Target, a DNA primase from the Terrabacteria group (possibly a single domain): MISQPRWVNHLDKRPINPRTGQAASSTNPATWGTYDAARERDPEHLGYVLGAGIGCIDLDHCLDEDGTPNEATVELLDFYAGSYVEASPSGRGLHIWGTSCERPGFRRTWKGQSVEFYSVGRYITVTGRVFRAGRLLPL

Starting minibinder, 69 residues: GEIEKIIKKIKEIIKKKLKEKAKKRGVKIKWKKFEEFMKDDIFVDLYISRFLKAPEATLDFFVRKFAIP

The predicted pose of the binder on its target:
């Protein structure tokens, strides 16, 4: 993951080319850069472009103001036991990182919780705010 | 379609393997609850997908979730 040149910055929810400061595209590798380049440009606004075996489950607004997950989120965290989990930039969402082939994303509502999955053609913010230490396991 | 037939077959395989795992552990399963769970769209999108990649971990989760105390 870190060693892959799939890193971008972000500004106002738009991806930014870490080498040039110009707009990036989640589907154009020429606009991406290294982890080190993205950290040097703006270490507080990192993103990773999904693909080549890495995917993410995105749980939006799954934590309350105290950082406590709702019941549906607890169940999903248990289902993905051992998987690496970060808090989102707002502190109200979670990103469950893992391995996946490139396949169509989806969005579902389950027990009142929005559940999204992506494995290609999208970037996901990387905050470094570890919610749960873990590995990149199958999604 | 063909995708629906494949999903149905995978669901039947999952049920068979869950029954076998529960029997080995001496655990009874809330089958009505599990059947209802399999009808949810998320079952296809998440649980079948991971079952194909990590079947034992997925079945262990189903036993934990649906075991009768």
């Amino acid at each position: 993951m870190i060693s892959q040149p799939r890193w971008v910055n972000h500004l106002d929810k738009r991806p930014i080319n870490p080498r040039t400061g110009q707009a990036a595209s989640s589907t154009n590798p020429a606009t991406w850069g290294t982890y080190d380049a993205a950290r040097e440009r703006d270490p507080e606004h990192l993103g990773y472009v999904l693909g080549a075996g890495i995917g993410c489950i995105d749980l939006d607004h799954c934590l309350d103001e105290d950082g406590t997950p709702n019941e549906a989120t607890v169940e999903l965290l248990d289902f993905y036991a051992g998987s690496y989990v970060e808090a989102s930039p707002s502190g109200r969402g979670l990103h469950i990182w893992g391995t996946s082939c490139e396949r169509p994303g989806f969005r579902r509502t389950w027990k009142g919780q929005s559940v999204e999955f992506y494995s290609v053609g999208r970037y996901i913010t990387v905050t470094g705010r570890v919610f749960r230490a873990g590995r990149l396991l199958p999604l | 379609g063909e995708i629906e037939k494949i999903i149905k077959k995978i669901k039947e395989i999952i049920k068979k393997k869950l029954k076998e795992k529960a029997k080995k552990r001496g655990v009874k399963i809330k089958w009505k609850k599990f059947e209802e769970f399999m009808k949810d769209d998320i079952f296809v999108d998440l649980y079948i997908s991971r079952f194909l990649k990590a079947p034992e971990a997925t079945l262990d989760f189903f036993v934990r979730k649906f075991a009768i105390p």

The site on the target combines a helical stretch bearing E75, D78, F79 and Y80, strands bearing F106, R108, W110 and V115, and loop residues including R103, K111 and P138. The starting binder meets this mixture of rings and charges with its third and fourth helices.

Every structure and verdict here is a computed view of the interface, not a laboratory measurement. Each variant is made from, and compared with, the incumbent, the best design so far.

## Variant 1: R64H

Problem: Binder R64, in helix 4, forms a salt bridge with target D78. Is R64H likely to hurt the interaction?

Solution: Yes, it is predicted to hurt, and the starting design stays. No reliable bound arrangement emerges. Histidine is shorter than arginine and mostly uncharged, so it probably cannot maintain the salt bridge.

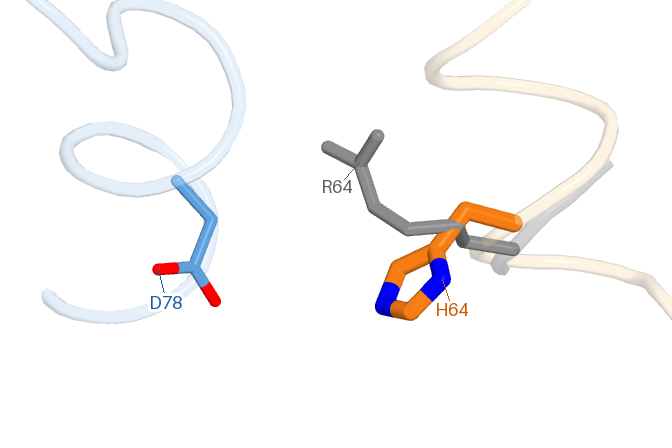
R64H beside target D78, with the old side chain gray, the new one orange and the target blue. Dashes in these pictures mark polar contacts in a single prediction; some don't hold up in repeat predictions, and the text doesn't count them.

## Variant 2: I3E+D40E

Problem: Binder I3, in helix 1, has no lasting target contact, while D40, in a loop, grazes target W110. Would I3E+D40E tighten or loosen the grip?

Solution: Tighten it, by prediction, and this variant becomes the incumbent. E3 makes no lasting contact either, and E40 still only grazes W110, but binder F37 now rests against that tryptophan. The added ring contact may explain the gain, though neither mutation can be credited alone.

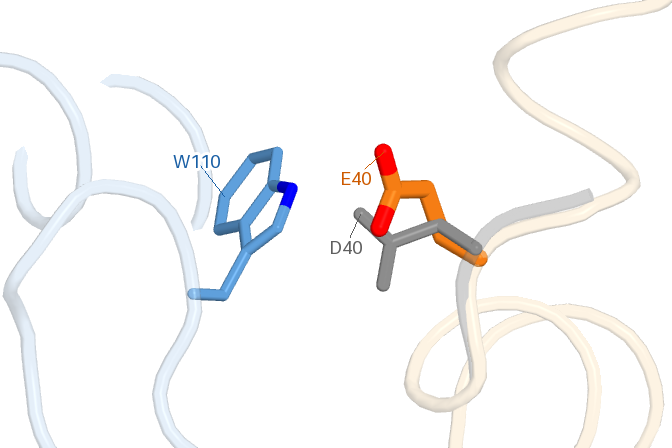
D40E beside target W110.

## Variant 3: Y47A+R64F

Problem: Binder Y47, in helix 3, lies against target F79, and binder R64 pairs with target D78. Does Y47A+R64F sacrifice binding strength?

Solution: Yes, a great deal of predicted strength is lost, and the incumbent stands. The variant cannot be placed on the target with confidence. Alanine removes an aromatic ring and phenylalanine removes a charge; either loss could matter, and their shares cannot be separated.

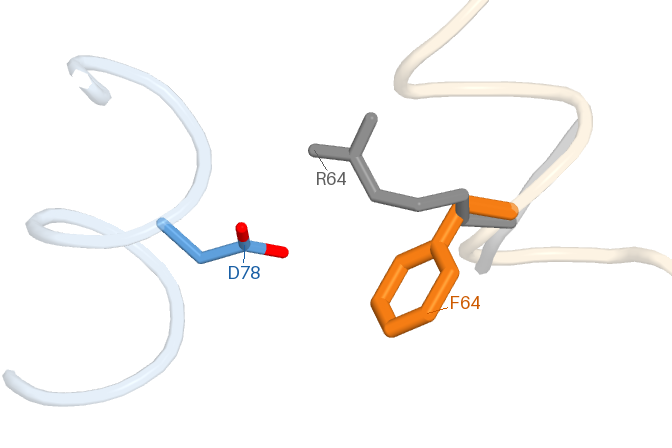
R64F near target D78, with the variant laid onto the earlier design's pose.

## Variant 4: L46I

Problem: Binder L46, in helix 3, touches target F106. How would you categorise L46I: affinity-enhancing, affinity-reducing or affinity-neutral?

Solution: Affinity-enhancing, as modelled, so L46I is carried forward. I46 keeps target F106 and also reaches F79, although binder S49 loses its hydrogen bond to target R103. Isoleucine branches closer to the backbone than leucine, which may suit the space between these rings.

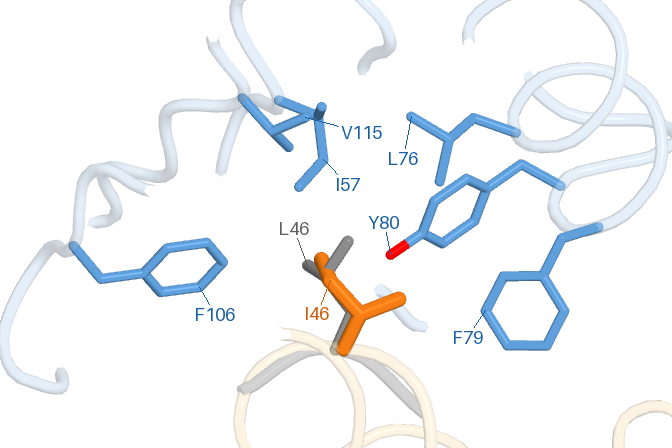
L46I among target I57, L76, F79, Y80, F106 and V115.

## Variant 5: A57R

Problem: Binder A57, in helix 4, makes no consistent contact with the target. Does the A57R variant outperform the incumbent at binding?

Solution: No, it is predicted to underperform by a wide margin and is dropped. R57 only brushes target F79, A81, L137 and P138. Meanwhile, binder R50 loses its packing against target Y80 and its hydrogen bond to the P138 backbone, and binder T58 parts from target F79. The long side chain seems to crowd out useful neighbouring contacts while adding little itself.

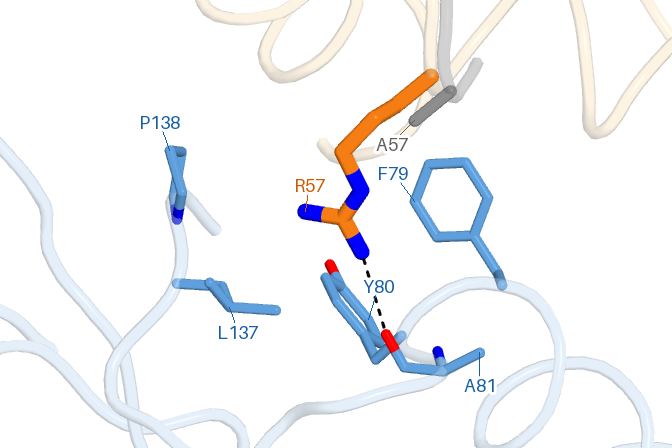
A57R near target F79, Y80, A81, L137 and P138.

## Variant 6: F34L

Problem: Binder F34, in helix 2, has no regular partner on the target. Is F34L something you would regret ordering, binding-wise?

Solution: No, predicted binding improves, and the incumbent now carries I3E+F34L+D40E+L46I. L34 has no regular partner either, so the contacts do not explain the gain. A change in how the binder's own helices fit together is one possibility.

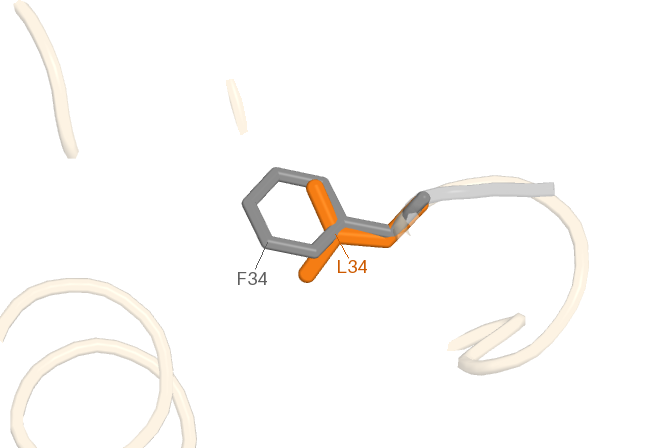
F34L, with no target residue close enough to be drawn.

## Variant 7: I7L+D45G

Problem: Binder I7, in helix 1, has no lasting target contact. Binder D45, in helix 3, leans on target F106 and forms a salt bridge with R108. Is I7L+D45G likely to hurt the interaction?

Solution: Yes, it is expected to hurt badly, and neither mutation is kept. No dependable complex emerges. Glycine removes the charged side chain and tends to destabilise helices, making D45G the likelier cause, though this pair alone cannot establish that.

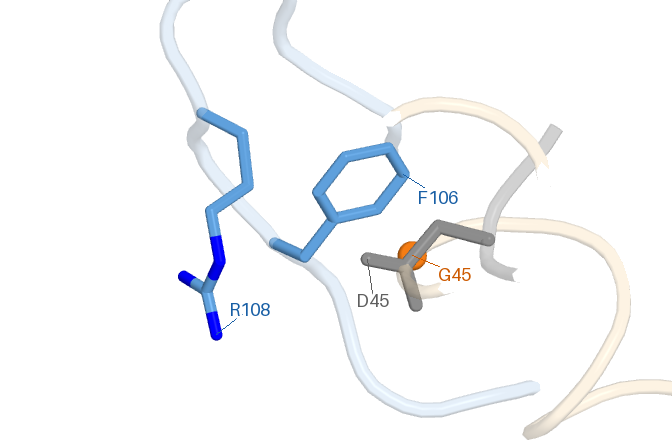
D45G beside target F106 and R108.

## Variant 8: F37W

Problem: Binder F37, in helix 2, rests against target W110. Would F37W tighten or loosen the grip?

Solution: Loosen it, and greatly, in the prediction, so F37 stays. W37 keeps the W110 contact and adds one with target E75, while binder F61 loses its own contact with E75. The larger ring may be displacing a useful neighbour, so an added contact need not be a net gain.

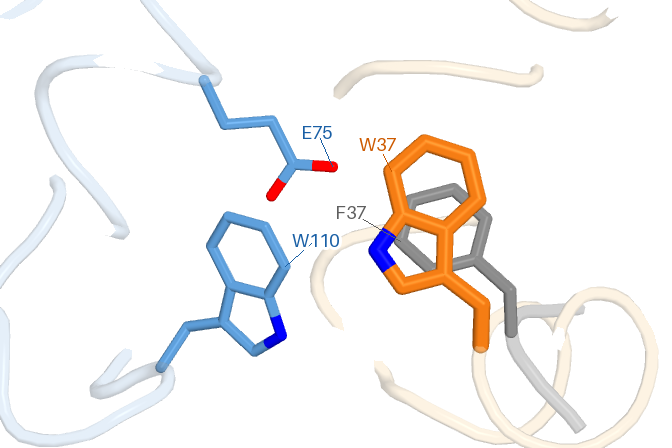
F37W with target E75 and W110.

## Variant 9: D45N

Problem: Binder D45 touches target F106 and pairs its negative charge with R108. Does D45N sacrifice binding strength?

Solution: Yes, computed strength falls sharply, and D45 remains. The variant's position on the target is uncertain. Asparagine is nearly the size of aspartate but neutral, which suggests that the charge facing R108 matters and shape alone is insufficient.

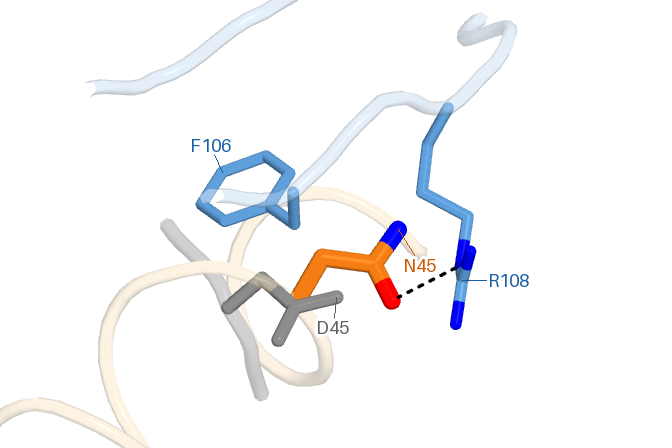
D45N beside target F106 and R108.

## Variant 10: I46L

Problem: In the incumbent, binder I46 nestles against target F79, Y80 and F106. Is the reversion I46L affinity-enhancing, affinity-reducing or affinity-neutral?

Solution: Affinity-reducing, by prediction, so isoleucine is retained. L46 touches target I57 and F106 but leaves F79 and Y80. Binder S49 regains its hydrogen bond to target R103, while binder R50 loses its hydrogen bond to the target F79 backbone and its contact with L139. Together with variant 4, this suggests that the fit around F79 is worth more than the serine's hydrogen bond.

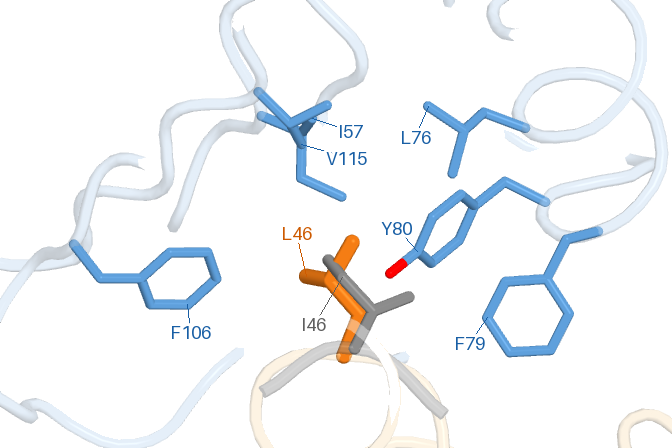
I46L among target I57, L76, F79, Y80, F106 and V115.

## Variant 11: F61D

Problem: Binder F61, in helix 4, lies across target E75, D78 and F79. Does the F61D variant outperform the incumbent at binding?

Solution: No, it falls far behind in predicted binding and is set aside. No trustworthy bound structure is found. Aspartate gives up the broad ring and would bring a negative charge near two acidic target residues, so lost packing and repulsion are both plausible causes.

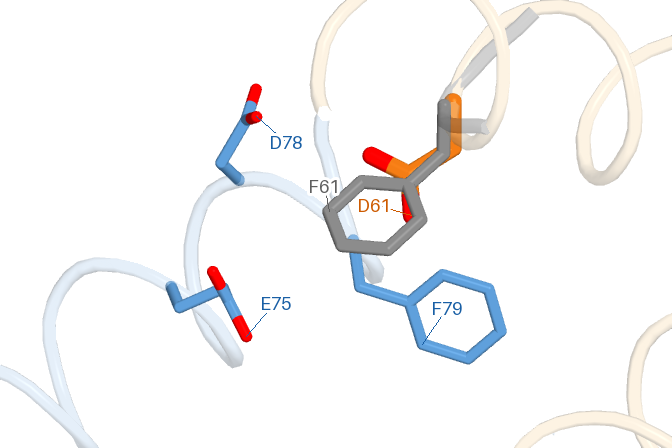
F61D near target E75, D78 and F79, with the variant laid onto the earlier design's pose.

## Variant 12: R50F

Problem: Binder R50, in helix 3, hydrogen-bonds to the target backbone at F79 and P138 and presses against F79, Y80 and L139. Is R50F an order you would regret, binding-wise?

Solution: Probably; modelled binding gets much worse, and R50 is kept. The variant settles into no convincing position. Phenylalanine offers a nonpolar surface, but its ring cannot donate hydrogen bonds to backbone carbonyls. This spot appears to need arginine's combination of flexible reach and a polar tip.

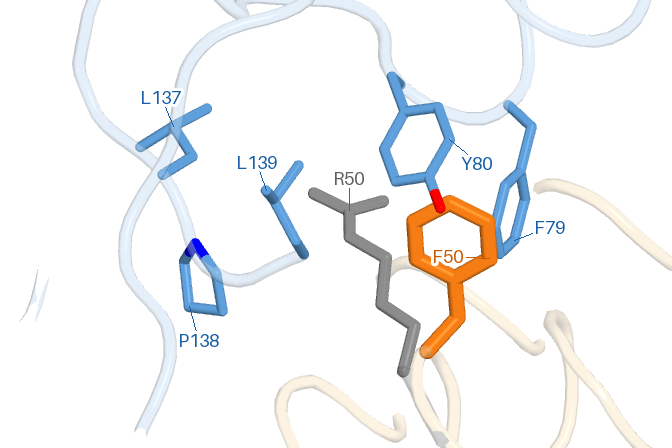
R50F near target F79, Y80, L137, P138 and L139, with the variant laid onto the earlier design's pose.

## Variant 13: F61I

Problem: The ring of binder F61 covers target E75, D78 and F79. Could you say whether F61I is likely to hurt the interaction?

Solution: Yes, the predicted harm is large, and the incumbent holds. The complex is too uncertain to show new contacts. Isoleucine is nonpolar, so hydrophobicity alone seems insufficient here; a short, branched side chain probably cannot cover the surface that a flat ring does.

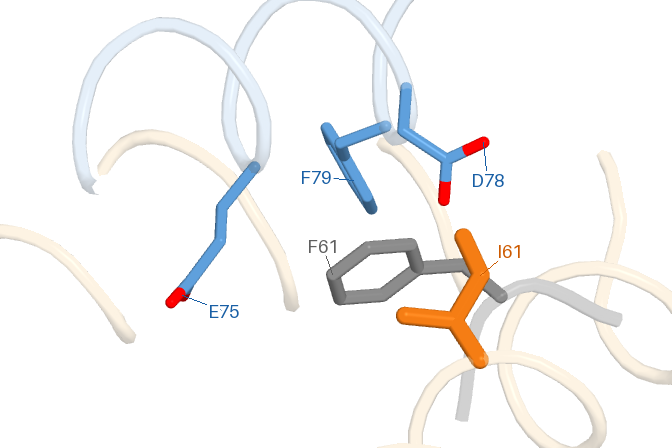
F61I beside target E75, D78 and F79.

## Variant 14: I42W

Problem: Binder I42, in helix 3, sits against target W110 and V115. Would I42W tighten or loosen the grip?

Solution: It is computed to loosen it severely, so I42 stays. The binder has no reliable placement. Tryptophan is much bulkier than isoleucine and may not fit against the target's strands without pushing helix 3 away.

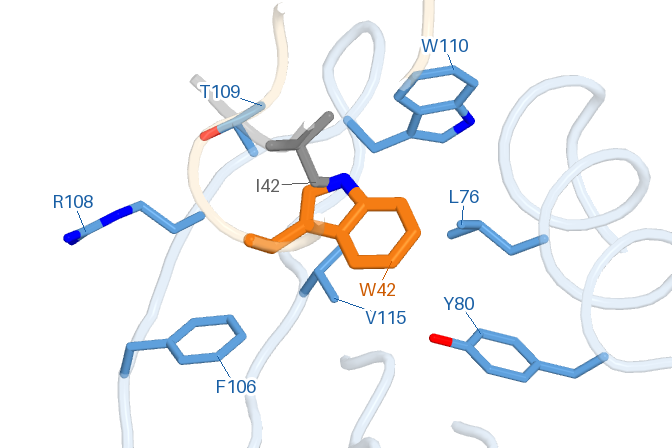
I42W among target L76, Y80, F106, R108, T109, W110 and V115.

## Variant 15: D45G

Problem: Binder D45 lies against target F106 and forms the salt bridge to R108. Does D45G on its own sacrifice binding strength?

Solution: Yes, much of the expected strength is sacrificed, and the incumbent is unchanged. No well-defined complex appears, so D45G is damaging even without I7L. Glycine and asparagine both fare badly here, and the simplest shared explanation is the missing negative charge.

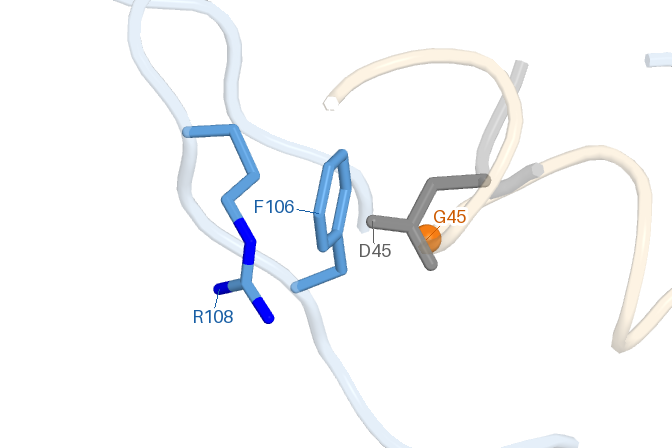
D45G with target F106 and R108.

## Variant 16: F61K

Problem: Binder F61 touches target F79 and the acidic E75 and D78. Where does F61K belong: affinity-enhancing, affinity-reducing or affinity-neutral?

Solution: Strongly affinity-reducing, as predicted, and it is not adopted. Lysine could in principle pair with either acid, yet no credible bound arrangement results. Acidic, aliphatic and basic replacements all do far worse than phenylalanine, which points to the ring as the likely requirement.

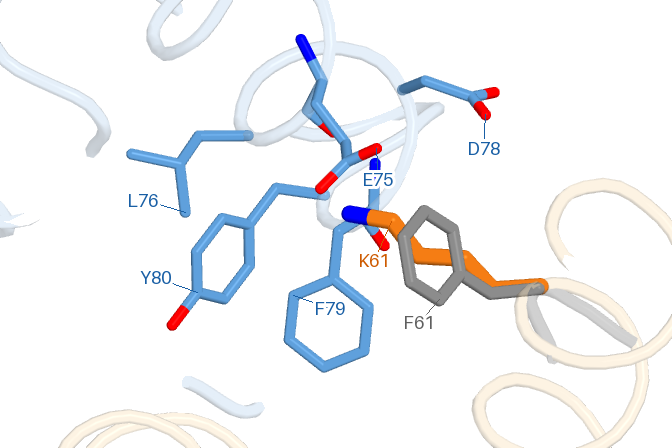
F61K near target E75, L76, D78, F79 and Y80, with the variant laid onto the earlier design's pose.

## What the target wants

The best design is variant 6, which carries I3E+F34L+D40E+L46I. It is predicted to bind far better than the start, and its interface is modelled with confidence.

Its sequence: GEEEKIIKKIKEIIKKKLKEKAKKRGVKIKWKKLEEFMKEDIFVDIYISRFLKAPEATLDFFVRKFAIP

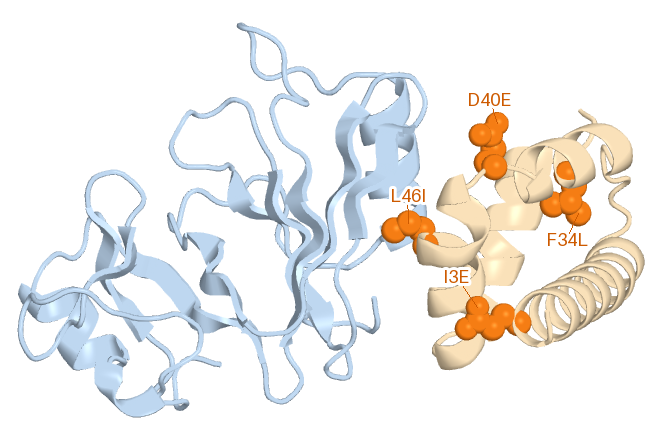
The whole final complex, with the target pale blue, the binder pale orange and the side chains that differ from the start as orange spheres.

The predictions favor a binder that surrounds target F79, here with I46, Y47, R50, T58 and F61. At binder position 46 they prefer isoleucine to leucine, apparently because it spans target F79, Y80 and F106. At 50 they favor arginine, which both packs and hydrogen-bonds to the target backbone, and at 61 a flat phenylalanine ring. Against target W110, binder F37 and I42 each do much better than tryptophan.

Around this core, the predictions favor matched charges, with binder D45 facing target R108 and binder R64 facing target D78. Binder K65 also pairs with target E75, though it lies near the like charge of target K111 and is never varied. Positions with little or no target contact can help too, as F34L and the I3E+D40E pair show.

The changes to avoid, by these predictions, are removing the charge at binder position 45 or 64, giving up the hydrogen bonds at 50 or the ring at 61, and forcing bulky side chains into 37, 42 or 57.